# Fitting a minibinder to an ACB domain-containing protein

The binding site on this target, an ACB domain-containing protein, poses a mixed chemical problem. Leucines and tyrosines lie beside charged side chains and exposed backbone, so a binder has to cover greasy surface without stranding polar groups away from water.

Target sequence: MPAETSNPVFNNAANEEVQKLPEMGINLSNDQLLKLYGYYKIATGCDITKESAPGMFNIRQKEKWRSWKAKVDEGNTAEQAQEKYIQLVEEYKKGKKSGQ

Starting minibinder, 89 residues: SKELLLIIIKIVLKNAKKIIEYAENHPKKVKIVYNLAQKGKQMALIRYYYPIGDDDDDDDEIKILEQGIKVFSSLIKKLKKIIKKIENN

Folding the sequences together gives this model.
Amino acid sequence: MPAETSNPVFNNAANEEVQKLPEMGINLSNDQLLKLYGYYKIATGCDITKESAPGMFNIRQKEKWRSWKAKVDEGNTAEQAQEKYIQLVEEYKKGKKSGQ
Amino acid sequence: SKELLLIIIKIVLKNAKKIIEYAENHPKKVKIVYNLAQKGKQMALIRYYYPIGDDDDDDDEIKILEQGIKVFSSLIKKLKKIIKKIENN
Repeated sequence: MPAETSNPVFNNAANEEVQKLPEMGINLSNDQLLKLYGYYKIATGCDITKESAPGMFNIRQKEKWRSWKAKVDEGNTAEQAQEKYIQLVEEYKKGKKSGQ
Repeated sequence: SKELLLIIIKIVLKNAKKIIEYAENHPKKVKIVYNLAQKGKQMALIRYYYPIGDDDDDDDEIKILEQGIKVFSSLIKKLKKIIKKIENN
């Protein structure tokens, strides 16, 4: 489901810009994608205390939960996570790729 | 679209060997095939790790994405070898 926060710059970054990165030839690592995911969950107001414990998840769900938990533990507010998400997408759009 | 990506992954899974044979027989096209495999992998990874908001917990779709990421990665490795051979000729 698309992001529908009160921050239109964040909504555009999440709903449009990230989806266009492959067409721009930008290759993100698993860690970069998980970092975006972690900030996204906070930015959209998700509550980590409502989620199942990691021991009930498959590997994909555990990686996603761990990334989200790490960003929660940093003390990010929703607004801070929105700003950091926007900044990461802009950094990734500049295309600083390994081997370039 | 997600539905188109899943269809493409299924086709690639079925035809991975033929894709490599095509690249071997068409040296001028190898980098194009490599770039398409890279784009396919990135599209699959985005959907795999970054389903926005509530995850769509369709296990069948996630399995197809996992298989897609693996086959694109395998294709990329083999295509790199072909590119290296062409450049060393």

All structures and binding outcomes here are computed predictions, and none comes from an assay. Each mutant carries one or more swaps in the binder and is compared with the running best from which it is made.

## 1. P51E

Binder loop residue P51 only grazes target R60 and K64. If P51E is applied, predicted binding goes down. The glutamate brushes target M1 and Q19, while binder Y49 loses its hydrogen bond to target E63. Proline's rigidity may help position its neighbours.

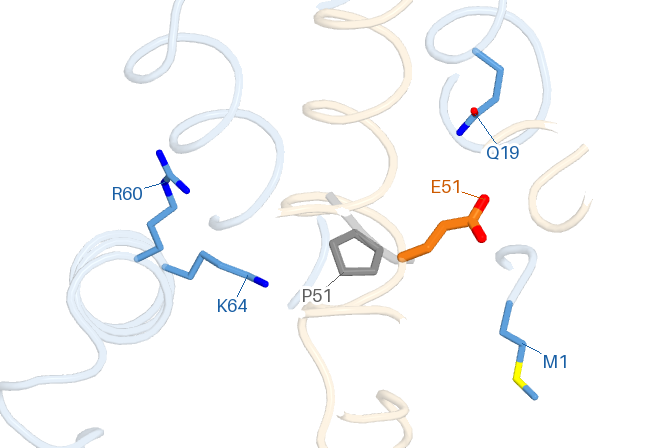
P51E near target M1, Q19, R60 and K64, with the old side chain gray, the new one orange and target residues blue. Each close-up shows one of several predicted models, with close polar atoms joined by dashes; the text follows the consensus of the predictions, so the two can differ.

## 2. L45Y

L45, in the binder's second helix, lightly contacts target L28, N30 and L33. The predicted outcome of L45Y is a greatly destabilized complex. No reliable bound arrangement emerges, perhaps because there is too little room for a tyrosine ring.

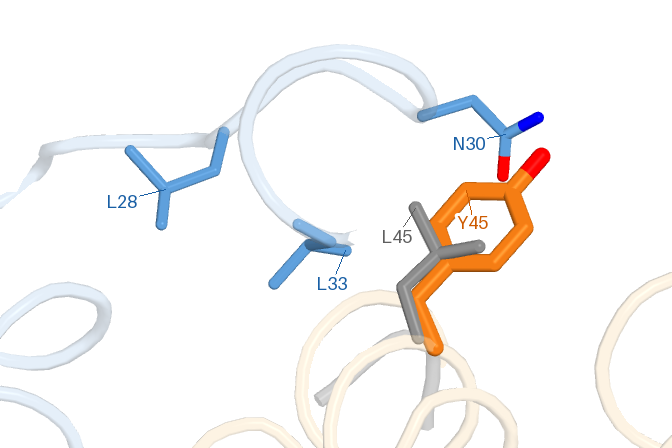
L45Y beside target L28, N30 and L33.

## 3. Q42L

Q42, in the same binder helix, rests against target P22 and N27 and hydrogen-bonds to the backbone of target L28. Per the model, binding after Q42L moves sharply downward. The mutant cannot be placed with confidence. Leucine's side chain cannot form that hydrogen bond, a likely reason for the loss.

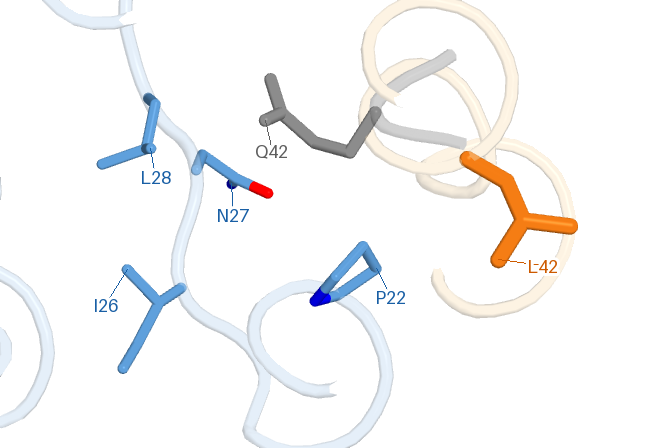
Q42L laid onto the earlier design's pose, with target P22, I26, N27 and L28.

## 4. D55E

Binder loop residue D55 forms a salt bridge with target K64. Assessed computationally, D55E performs about like the running best, which remains the starting design. The longer acid finds no lasting partner, and binder I52 slips off target P2, suggesting that neither lost contact contributes much.

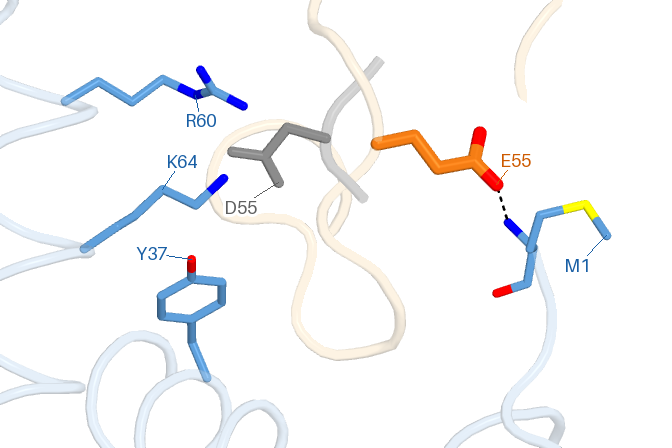
D55E with target M1, Y37, R60 and K64.

## 5. I52K

I52, in the binder loop, lies against target M1 and P2 and shares a backbone-to-backbone hydrogen bond with that methionine. When it comes to I52K, predicted binding gets better, and this mutant becomes the running best.

The lysine holds no steady contact, but binder D55 gains a hydrogen bond to target Y37. A water-friendly side chain may let the loop settle more favorably than isoleucine does.

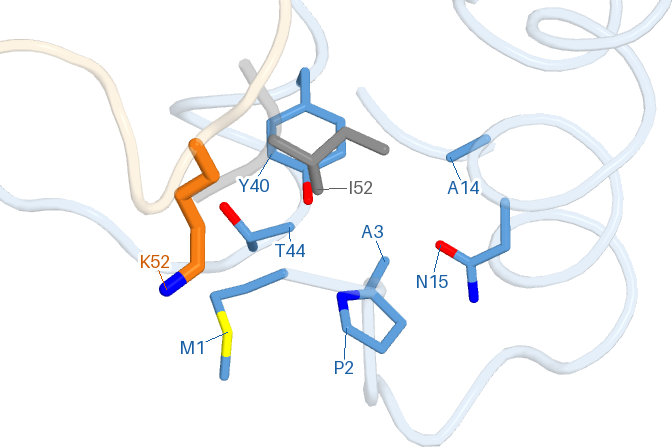
I52K with target M1, P2, A3, A14, N15, Y40 and T44.

## 6. K52E+I62L

Binder K52 has no regular partner, while I62, in the third helix, leans on target R60. If K52E+I62L is applied, binding is expected to drop. E52 restores the backbone bond to target M1 and L62 still meets target R60, but binder D55 loses its links to target Y37 and K64. Another acid may disturb this aspartate-rich loop, though the two swaps cannot be judged separately.

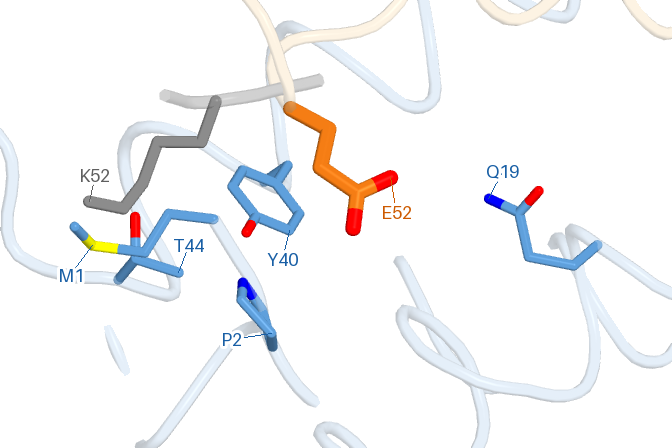
K52E with target M1, P2, Q19, Y40 and T44.

## 7. L45Y

With K52 in place, binder L45 still skims target L28, N30 and L33. In this background, L45Y strongly destabilizes the modelled complex. Again there is no dependable pose, consistent with a lightly contacting position that has little space to spare.

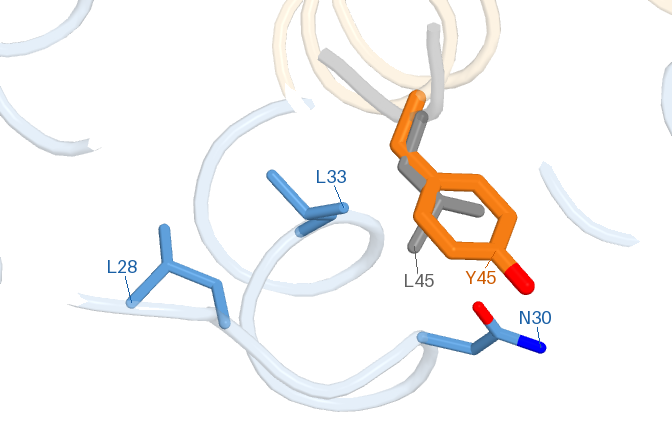
L45Y and nearby target L28, N30 and L33.

## 8. Y49E

Y49, at the end of the binder's second helix, covers target N30, L33 and L34 and hydrogen-bonds to target N30 and E63. Per the model, binding after Y49E falls far below the running best. The mutant's placement is uncertain. Glutamate probably fails to cover the leucines and brings a like charge toward target E63.

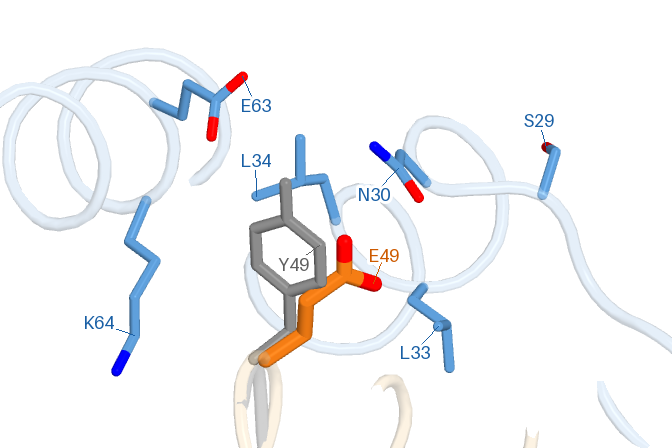
Y49E laid onto the earlier design's pose, with target S29, N30, L33, L34, E63 and K64.

## 9. Q42K

Binder Q42 now touches target P22, N27 and L28, keeping its hydrogen bond to the L28 backbone. Assessed in the model, Q42K underperforms the running best by a wide margin. No convincing pose results. Lysine is long and polar, but apparently cannot stand in for a neutral amide that both donates and accepts hydrogen bonds.

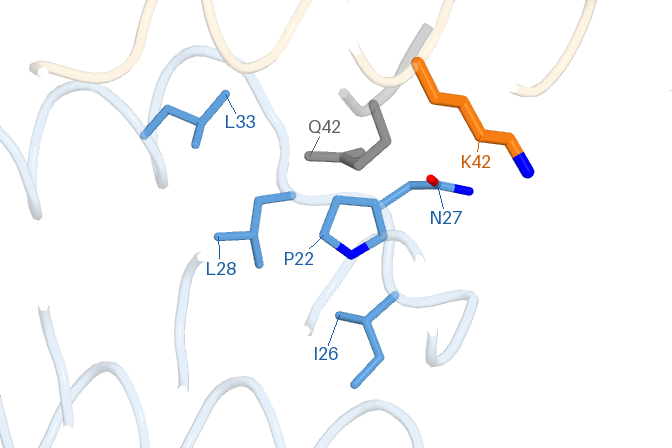
Q42K with target P22, I26, N27, L28 and L33.

## 10. I62Q

Binder I62 sits against target R60. With I62Q, predicted binding gets much worse. The glutamine makes no persistent contact, and the backbone hydrogen bond of binder Y48 switches from target R60 to K64. Binder Y49 and D55 also lose contacts. A hydrocarbon side chain here may hold the arginine in place through its nonpolar stem.

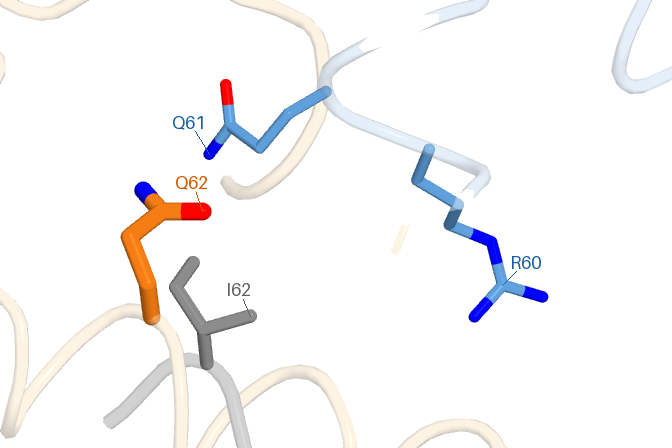
I62Q beside target R60 and Q61.

## 11. Y50F

Binder loop residue Y50 contacts target L36 and hydrogen-bonds to target Y85. If Y50F is applied, computed binding goes down. Phenylalanine nestles among target L36, Y37, Y40 and Y85, while binder Q42 loses its packing against target L28. A large ring may be less suitable here without the hydroxyl's bond, even though it touches more residues.

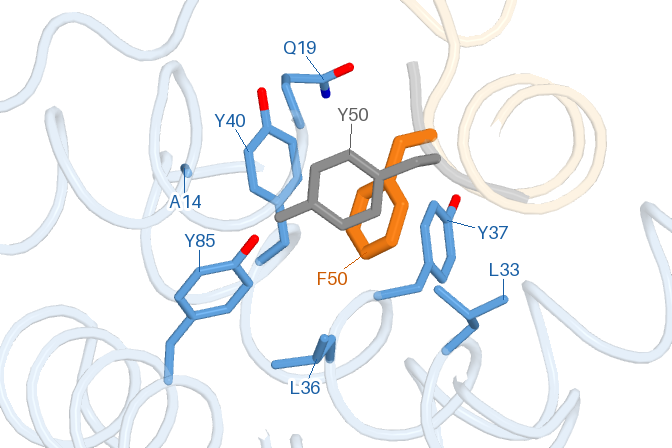
Y50F among target residues including L36, Y37, Y40 and Y85.

## 12. M43R+K52S

Binder M43, in the second helix, rests on target P22, and binder K52 has no fixed partner. The predicted outcome of M43R+K52S is a more stable complex, so both swaps enter the running best.

R43 keeps the proline contact and adds a salt bridge to target E23, while S52 touches target M1. Binder D55 gives up its links to target Y37, K41 and K64. The new charge pair is a plausible contributor, but neither swap is tested alone.

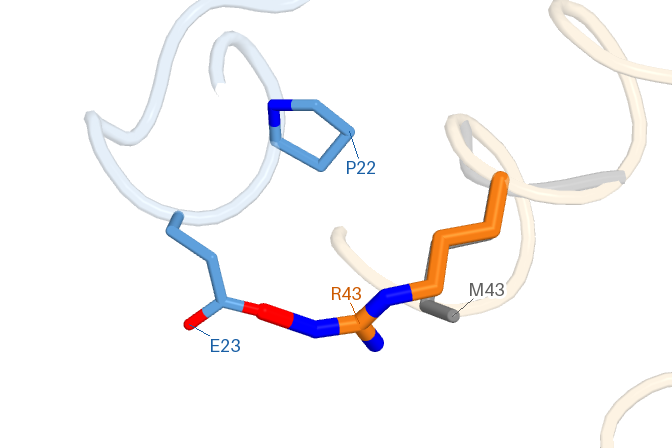
M43R beside target P22 and E23.

## 13. Y49V

Binder Y49 spans target N30, L33 and L34 and hydrogen-bonds to target E63. Per the model, binding after Y49V moves steeply downward. Valine meets target L33 and Y37 in a shifted pose, and target R60 loses its bonds to binder Y48 and D57. Together with Y49E, this suggests that the position needs tyrosine's combination of reach, broad surface and polar tip.

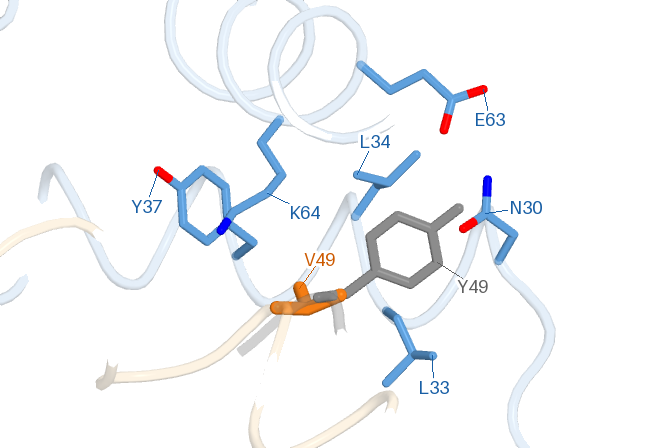
Y49V with target N30, L33, L34, Y37, E63 and K64.

## 14. Q38F+D55G

Binder Q38, in the second helix, just reaches target N27, and binder D55 now lacks a stable contact. Assessed computationally, Q38F+D55G falls far short of the running best. With no trustworthy pose, contacts cannot explain the result or show which swap is responsible.

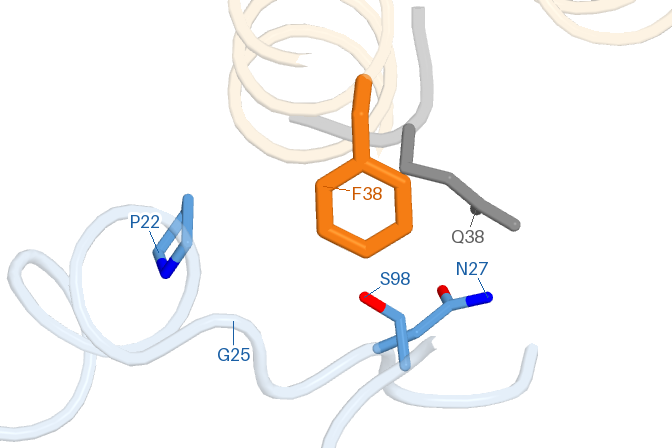
Q38F with target P22, G25, N27 and S98.

## 15. Q42W+S52I

Binder Q42 engages target P22, N27 and the L28 backbone, while binder S52 touches target M1. When it comes to Q42W+S52I, predicted binding gets far worse. The model finds no clear way to seat the binder. Earlier swaps at these positions make the loss of glutamine the main suspect, though the return to isoleucine may add to the cost.

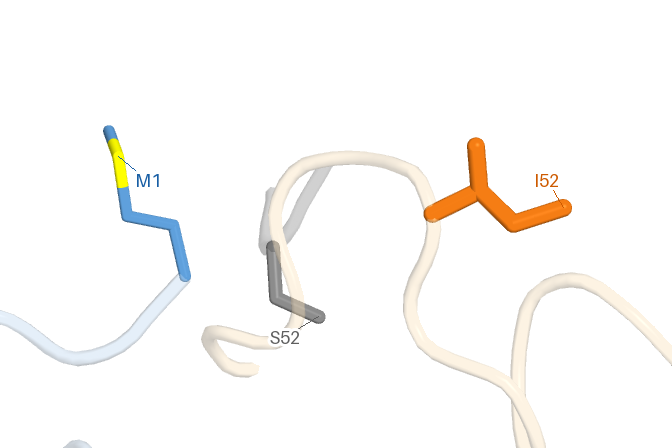
S52I laid onto the earlier design's pose, with target M1.

## 16. Q42L

Now next to R43, binder Q42 retains its contacts with target P22, N27 and the L28 backbone. If Q42L is applied here, predicted binding drops sharply. The pose is again unresolved, so the neighbouring salt bridge seems unable to make up for the missing amide.

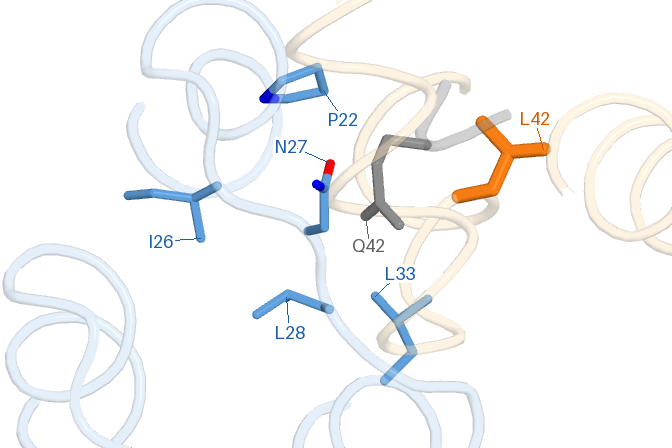
Q42L laid onto the earlier design's pose, with target P22, I26, N27, L28 and L33.

## 17. V33I+P51G

Binder V33, in the second helix, makes no sustained target contact, whereas binder P51 now lies against target Y37 and Y40. The computed outcome of V33I+P51G is a much less stable complex. Neither new residue holds onto the target, although binder Y50 picks up target Y40. Glycine removes the proline ring and probably loosens the loop, but an effect of V33I cannot be excluded.

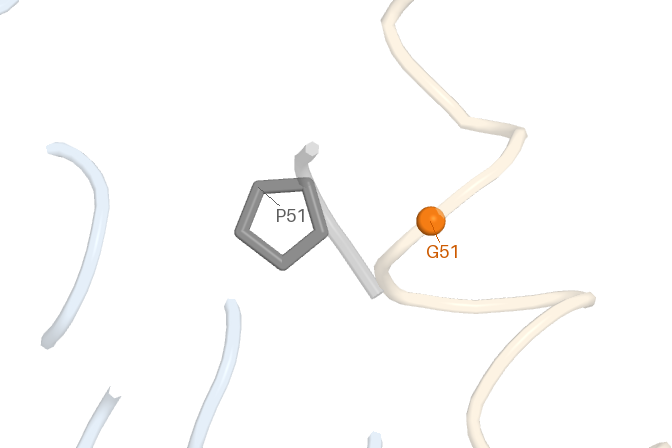
P51G with the old binder laid onto the new pose and no target residue close enough to draw.

## 18. Y50L

In the running best, binder Y50 hydrogen-bonds to the backbone of target A14. Per the model, binding after Y50L moves upward, and the swap is kept.

Leucine tucks against target L33, L36 and Y37, and the backbone of binder Y49 gains a hydrogen bond to target K64. Since Y50F lowers predicted binding, the gain probably reflects leucine's smaller, branched shape more than greasiness alone, although the two swaps are made in different backgrounds.

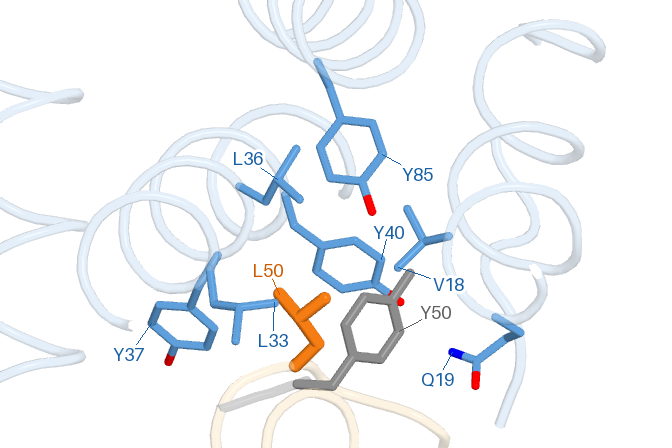
Y50L among target V18, Q19, L33, L36, Y37, Y40 and Y85.

## The resulting design

The overall best is mutant 18, which carries M43R+Y50L+I52S relative to the start, with position 52 passing through lysine on the way. It is predicted to bind far better than the starting design, and its interface is modelled with confidence.

Final sequence: SKELLLIIIKIVLKNAKKIIEYAENHPKKVKIVYNLAQKGKQRALIRYYLPSGDDDDDDDEIKILEQGIKVFSSLIKKLKKIIKKIENN

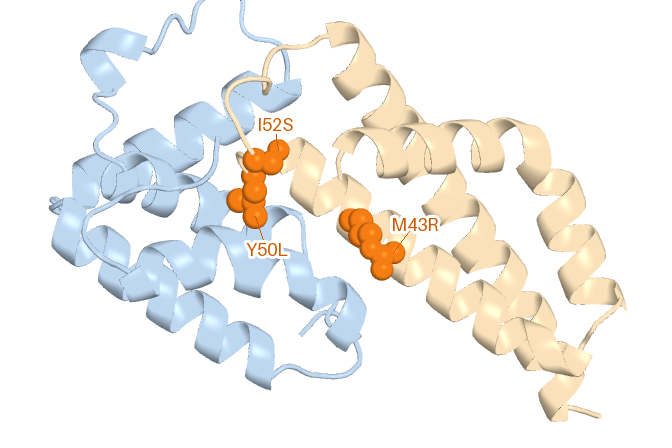
The whole final complex, with the target pale blue, the binder pale orange and side chains that differ from the start as orange spheres.

## What this target wants

The predictions favor two anchors on the binder's second helix. Glutamine at 42 offers an amide to the backbone of target L28, and tyrosine at 49 covers target L33 and L34 while hydrogen-bonding to target N30 and E63. Between them, binder R43 and I46 rest on target P22. The arginine also pairs with target E23, though its benefit is seen only together with serine at 52.

In the binder loop, the predictions favor leucine at 50 and proline at 51 against the patch formed by target L33, L36, Y37 and Y40, followed by a polar, non-acidic residue at 52. Target R60 is best served by nonpolar packing from binder I62, alongside the packing and backbone hydrogen bond of binder Y48.

The predictions argue against replacing either anchor, or putting tyrosine at 45, phenylalanine at 50, glutamate at 51 or glutamine at 62. Glycine in the loop and phenylalanine at 38 also call for caution, though each appears only in a double mutant. Throughout, side-chain shape and well-placed polar groups appear to be better guides to predicted binding than the number of contacts.